# Nanobody design against a Myxococcota sulfurylase

Target, a sulfurylase from Myxococcota (possibly one domain of it): MTASDADPYDLPPRVLAEVYDHARAEYPNECCGYLIGDGDDVEVVRCTNRQDELHATDPETFPRTARTAYQIAGRELLALVRSFDSDRPATIIYHSHPDVGAYFSEEDTRAALAAGYPVAYLVVDVRADRVAGAVLFVREGNRYVERRRFGPPPSA

Starting nanobody, numbered sequentially along the chain: QVQLQESGGGLVQAGESLRLSCAASGGTLSRYSMGWFRQAPGKEREFVASIIWSSGNTYAMDFVKGRFTISRDNSKNTLYLQMNSLKPEDTAVYYCAASPVAIIPRFPDDYEYWGQGTQVTVSS

Modelled complex:
């Protein structure tokens, strides 16, 4: 008997399907959200990507748009942060990368380190006509490293 | 449970300076960002400036650039807004706010805790 049979990052297919649906629905913009709970109790919380609002109000400080960045903000952000002290904490933040692959960029790393949330990050590789898969990254020192890889959705 | 209390507002002439203070109690600010907002009569509450408490990194809107400086005193748990070269259009209620996030929280609904506000009136 070992704890290795209970991988906390072994996501149910229904959870991946919902995250993938969200990524497709927002294409060509990045989607974002988070996962709460564990095991069979994992739920997806979709968030609104508010990056275009930031860009519109202050393009010098926020030159990126929702096509290349995401921003969880407002009540959704407060709920995320409040969850960490709850009995159903967020454990994964997800976002999508339209047309560029599921990697954890220097910008993603800088934002994740600055935020300091106790979460892993799931990045979805979304293209115009499909989701190509996703990669989960975990913090290791001052980096985020690949922990788990997920394939594309089953063919419809 | 952070509680915020602004002070230092008042009536001043155009071109003068004021320093606003915001004393925080009920918690440690080390994981917070803090900010100043203002609301003129008939207008929406607007973001002025913020500071990430731990790093001291600051952000300010263009309309106050070079005139307003946000700062903090960690030992007094106090946020400051130094306002120089005041103009009549700076007339507003100024609010101190705190957010549990370590990014630039620009939206009012990013902020969990709010002070009651302090009136700044700049006459011609």
């Amino acid at each position: 008997m070992t704890a290795s049979d209970a991988d906390p990052y072994d996501l149910p297919p229904r959870v991946l399907a919902e995250v993938y649906d969200h990524a497709r629905a927002e294409y060509p913009n990045e989607c974002c959200g988070y996962l709460i709970g564990d095991g069979d109790d994992v739920e997806v919380v979709r968030c609104t990507n508010r990056q275009d609002e930031l860009h519109a109000t202050d393009p010098e400080t926020f030159p990126r748009t929702a096509r290349t960045a995401y921003q969880i903000a407002g009540r959704e952000l407060l709920a995320l942060v409040r969850s960490f002290d709850s009995d159903r904490p967020a454990t994964i933040i997800y976002h999508s990368h339209p047309d560029v692959g599921a990697y954890f960029s220097e910008e993603d790393t800088r934002a994740a380190l600055a935020a300091g949330y106790p979460v892993a990050y799931l990045v979805v590789d979304v293209r115009a006509d499909r989701v190509a898969g996703a990669v989960l990254f975990v913090r290791e020192g001052n980096r985020y490293v690949e922990r788990r890889r997920f394939g594309p959705p089953p063919s419809a | 449970q952070v509680q915020l209390q602004e002070s230092g507002g008042g009536l001043v002439q155009a071109g003068e300076s004021l320093r606003l203070s915001c004393a925080a109690s009920g918690g440690t600010l080390s994981r917070y960002s803090m900010g100043w907002f203002r609301q003129a009569p008939g207008k929406e509450r607007e973001f002025v400036a913020s500071i990430i408490w731990s790093s001291g990194n600051t952000y300010a809107m263009d309309f106050v650039k070079g005139r307003f400086t946000i700062s903090r005193d960690n030992s007094k748990n106090t946020l400051y807004l130094q306002m120089n070269s005041l103009k009549p259009e700076d007339t507003a209620v100024y609010y101190c706010a705190a957010s549990p996030v370590a990014i630039i929280p620009r939206f009012p609904d990013d902020y969990e805790y709010w002070g009651q506000g302090t009136q700044v009136t700049v006459s011609s």

All structures and binding effects here were computed, and only experiments could confirm them.

1. The first candidate was D110M, in the nanobody's CDR3, where the aspartate made a hydrogen bond to the backbone of the target's G74. It ranked worse than the starting design, which remained the incumbent. No reliable binding pose emerged, probably because methionine is a poor substitute for a short hydrogen-bond acceptor.

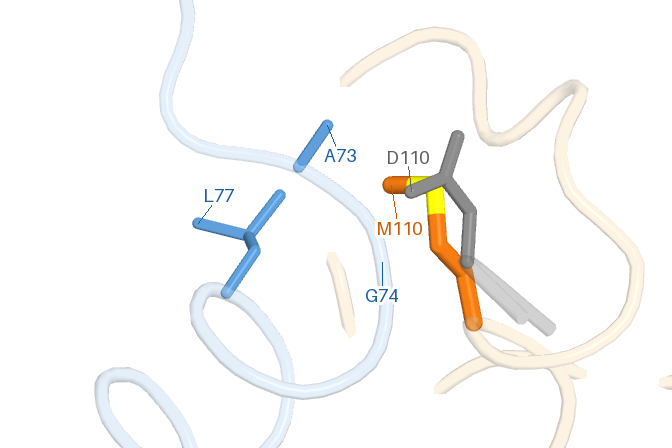
D110M near target A73, G74 and L77, with the old side chain in gray, the new one in orange and target residues in blue. The close-ups each come from a single predicted structure, whose polar contacts are dashed; the discussion ignores those that don't recur across predictions.

2. D110R put a long, positive side chain in place of that same partner of G74. Predicted affinity decreased sharply, and the pose was again uncertain. Arginine donates hydrogen bonds where aspartate accepts them, and it may also have been repelled by the target's nearby R50.

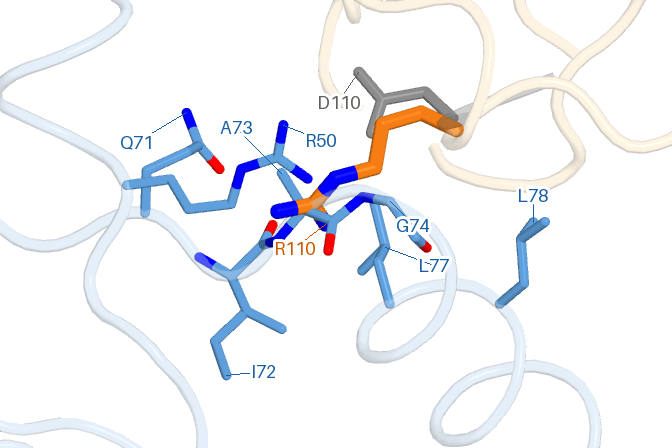
D110R laid onto the earlier design's pose, near target R50, A73, G74 and L77.

3. P105L changed a CDR3 proline that had no consistent contact with the target. This candidate ranked better and became the incumbent. The leucine only grazed target L77, but the binder's Y59 now rested against D58 and its V101 against V81, while its P100 lost L78. The benefit may have come from a resettled loop as much as from the leucine's own contact.

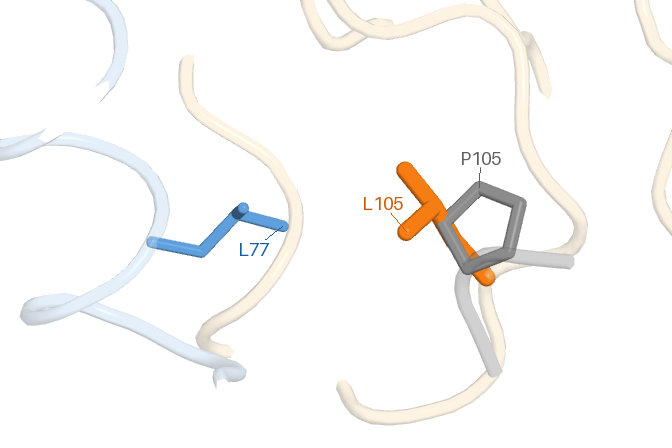
P105L beside target L77.

4. E112D shortened the CDR3 glutamate that formed a salt bridge with target R82. The change was expected to hurt and was dropped. Yet the aspartate kept R82 and also paired with R75, so the contacts did not explain the result. An extra salt bridge in a model is no guarantee of a better design.

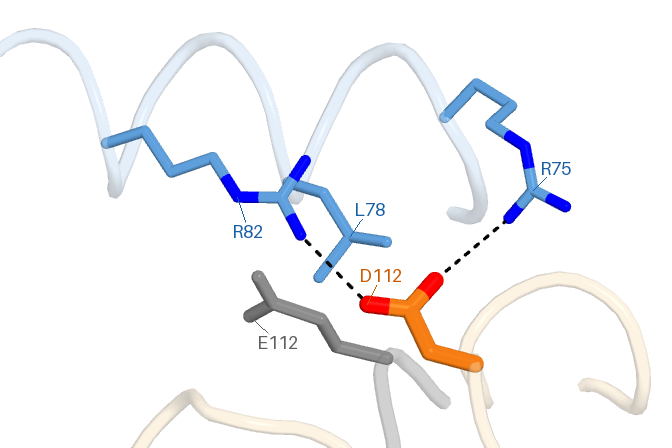
E112D with target R75, L78 and R82.

5. Next came Y59H/L105Y/D109N. In CDR2, Y59 hydrogen-bonded to target D58 and lay against D58 and T61; in CDR3, L105 brushed L77, and D109 paired with R50 while touching G74. The candidate ranked far worse, with no dependable pose. Neutralizing the partner of R50 was a plausible cause, but the three changes could not be separated.

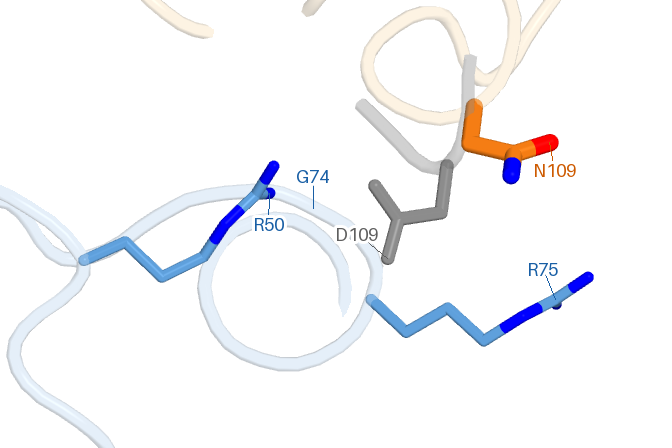
D109N with target R50, G74 and R75.

6. Y59R/F107S/D110A replaced the tyrosine at target D58 and T61, the CDR3 phenylalanine lying against R50, E53 and A73, and the aspartate bonded to G74. Together they were expected to hurt badly, and the complex could not be modelled with confidence. Aromatic surface and a hydrogen-bond acceptor had gone at once, leaving no way to apportion the blame.

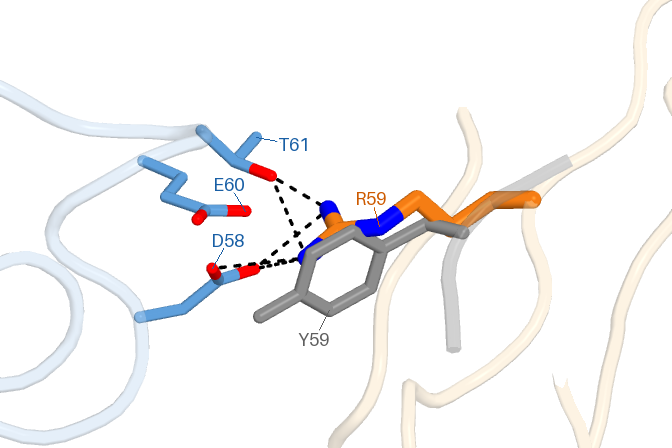
Y59R with target D58, E60 and T61.

7. Y111L altered a CDR3 tyrosine with no stable contact across the interface. Predicted affinity decreased greatly, and no convincing pose remained. Direct contacts offered no explanation; the ring may have been supporting the loop from within the nanobody.

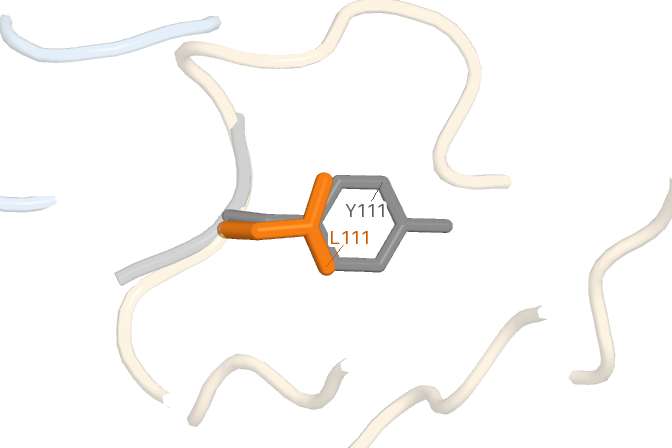
Y111L, with no target residue close enough to be drawn.

8. D109H tested, on its own, the aspartate that bridged to target R50 and touched G74. It ranked far below the incumbent and gave no trustworthy pose. Histidine is bulkier and mostly neutral, so the likely cost was the charge pairing with R50, which the earlier asparagine had also lacked.

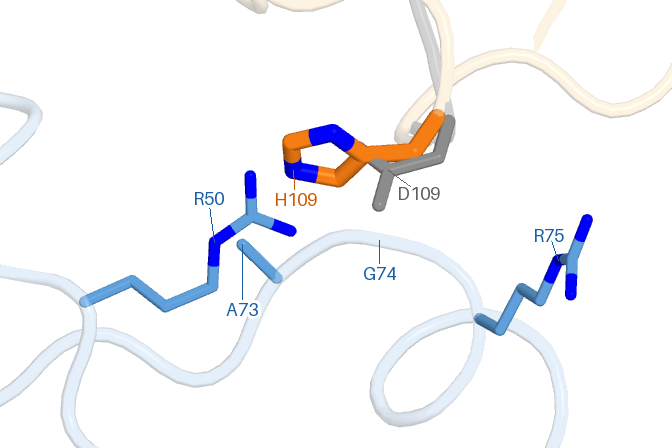
D109H laid onto the earlier design's pose, near target R50, A73, G74 and R75.

9. F107G removed the side chain that nestled against target R50, E53 and A73. The result was a large decrease in predicted affinity, with the binder's placement unresolved. Glycine presumably left that patch uncovered and may have loosened the loop as well.

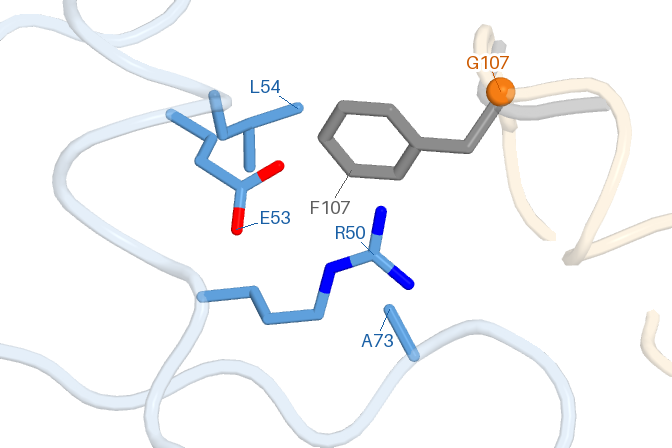
F107G laid onto the earlier design's pose, near target R50, E53, L54 and A73.

10. F107N offered the same patch a small amide in place of the ring. This too ranked far worse and lacked a reliable pose. Although R50 and E53 end in charges, their stems are hydrocarbon, and the site seemed to prefer a broad nonpolar face to a polar group.

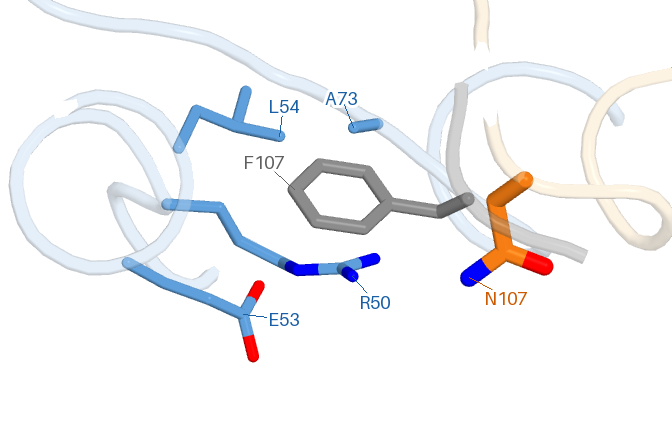
F107N with target R50, E53, L54 and A73.

11. P108E changed another CDR3 proline that made no lasting contact with the target. Predicted affinity increased substantially, and this candidate, which also carried L105, became the incumbent. The glutamate found no steady partner either, and the binder's R106 lost contact with target F62, so the contacts did not account for the gain. A freer backbone, or more negative charge near an arginine-bearing surface, might have contributed.

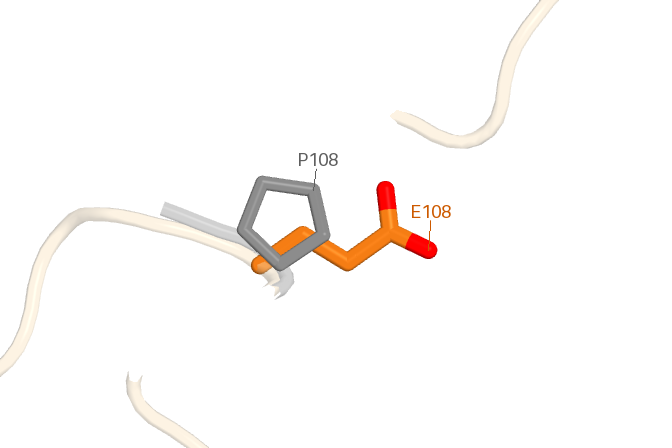
P108E, with no target residue near enough to be shown.

12. F107L put an aliphatic side chain where the ring now touched target R50, E53, L54 and A73. It was expected to hurt considerably. Leucine kept E53 and L54 but lost R50 and A73, and other contacts shifted, including a salt bridge gained between binder R106 and target D58. Hydrophobicity alone was apparently not enough; the size and flat shape of phenylalanine seemed to matter.

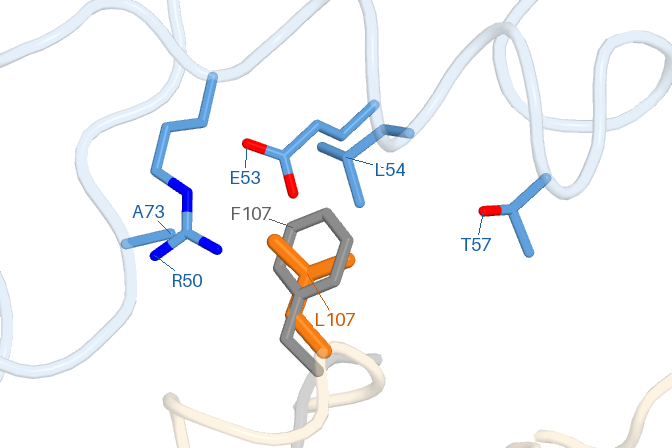
F107L with target R50, E53, L54, T57 and A73.

13. E112I replaced the glutamate that, in this incumbent, lay against target L78 and paired with R82. The candidate ranked far worse. Isoleucine retained L78 but gave up the salt bridge, and the binder's V101 lost L77. A new pairing of binder R31 with target D85 did not compensate, suggesting that an acid opposite R82 was valuable.

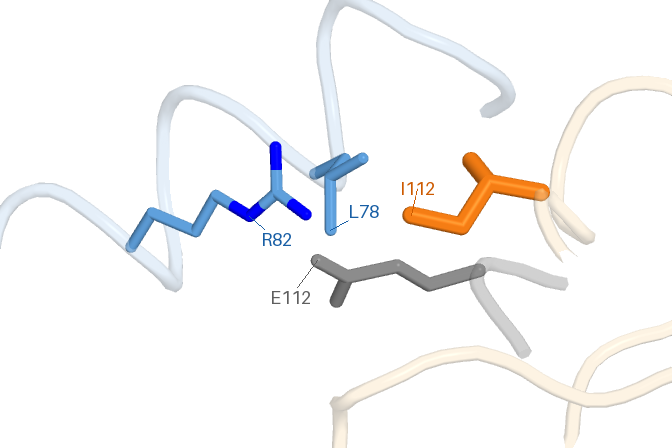
E112I with target L78 and R82.

14. V101M lengthened a CDR3 valine that sat against target L77, V81 and Y117. Predicted affinity decreased markedly. Methionine still met L77 and V81 but no longer Y117, and the binder's R106 lost T57. A compact, branched side chain probably fitted this hydrophobic spot better than a long, flexible one.

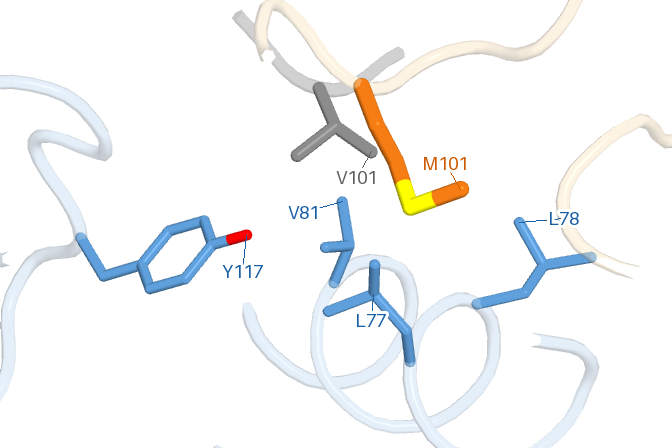
V101M with target L77, L78, V81 and Y117.

15. V101L/R106Y/F107I changed that valine, the CDR3 arginine resting on target L54 and T57, and the phenylalanine covering R50, E53, L54 and A73. It ranked far worse, and its pose was uncertain. The loss of the ring at 107 could have sufficed, given the single changes there, but the other two changes were not tested alone.

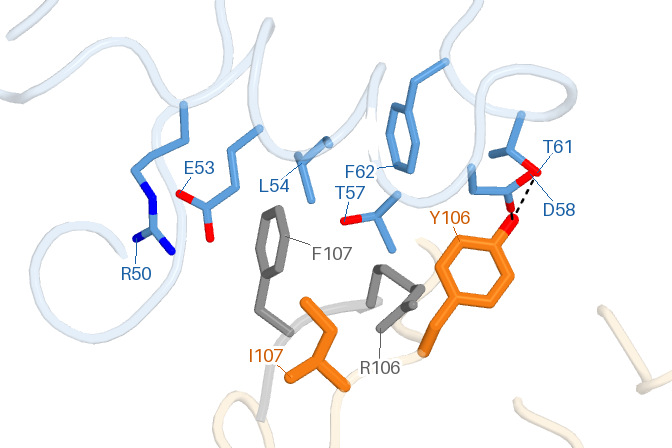
F107I and R106Y near target R50, E53, L54, T57, D58 and F62.

16. Y111E placed an acid at the tyrosine, which by now lightly touched target L78. It was expected to hurt a great deal, and no credible pose was found. So faint a contact hardly explained this. With both leucine and glutamate faring poorly, a structural role for the tyrosine seemed the likelier reason.

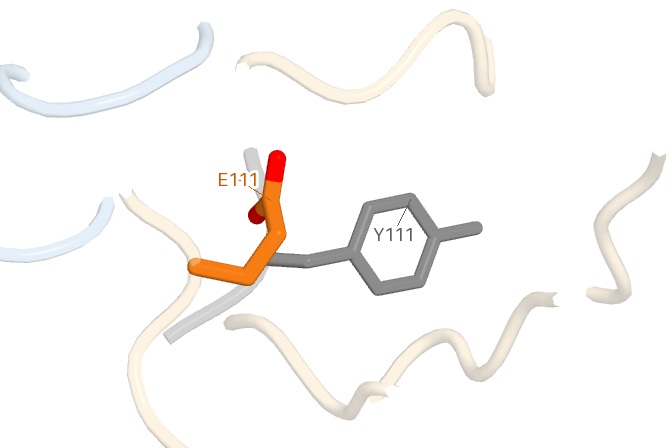
Y111E, with no target residue within drawing range.

17. R106I/E112D/Y113T changed three CDR3 residues: the arginine on target L54 and T57, the glutamate at L78 and R82, and a tyrosine that just reached R82. The combination ranked better and became the incumbent. I106 kept L54 and T57, D112 kept L78 and the R82 salt bridge, and T113 had no regular contact. The binder's M61 gained T57 and its P100 regained L78, although its D62 came near the like-charged D58. Isoleucine plausibly suited the leucine and threonine beneath it, but no single change could be credited, particularly as E112D alone had ranked worse in an earlier background.

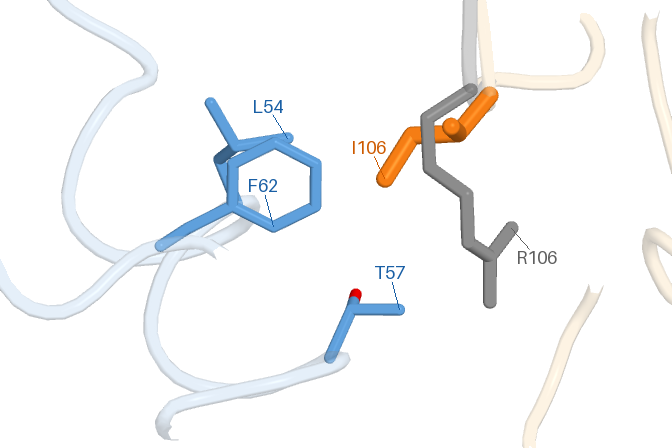
R106I with target L54, T57 and F62.

That candidate was the best overall. It carried P105L/R106I/P108E/E112D/Y113T, ranked far better than the start and had a confidently predicted interface.

Final sequence: QVQLQESGGGLVQAGESLRLSCAASGGTLSRYSMGWFRQAPGKEREFVASIIWSSGNTYAMDFVKGRFTISRDNSKNTLYLQMNSLKPEDTAVYYCAASPVAIILIFEDDYDTWGQGTQVTVSS

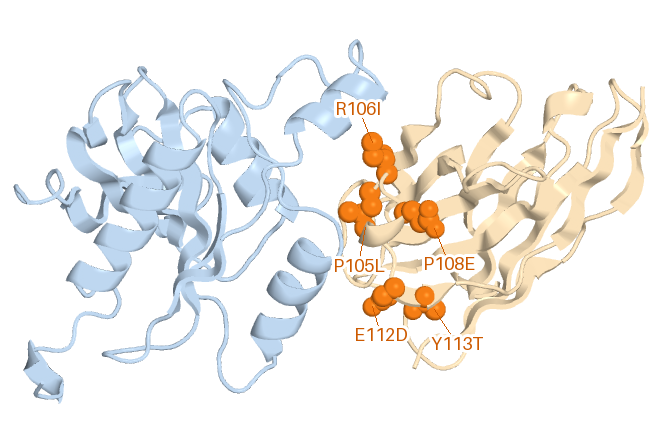
The final complex, with the target in pale blue, the binder in pale orange and the side chains that differ from the start as orange spheres.

For this target, the predictions favored an interface carried mainly by CDR3, combining fitted nonpolar side chains with well-placed acids. They favored phenylalanine at binder position 107, over target R50, E53, L54 and A73, and a compact valine at 101, against L77 and V81. The preferred acids were D109 facing R50, D110 at the backbone of G74, and an acidic residue at 112 facing R82. Around this core, the final model placed binder I106 on L54 and T57, P100 on L78, I103 on A115, and Y59 against D58, T61 and F62.

The predictions also favored leucine at 105 and glutamate at 108 over the original prolines, though neither made much direct contact. They argued against shrinking F107, lengthening V101, removing the acids at 109, 110 or 112, and replacing Y111, however little it appeared to touch. The binder's framework D62 remained close to the target's negative D58 and E60, a possible repulsion that no candidate tested.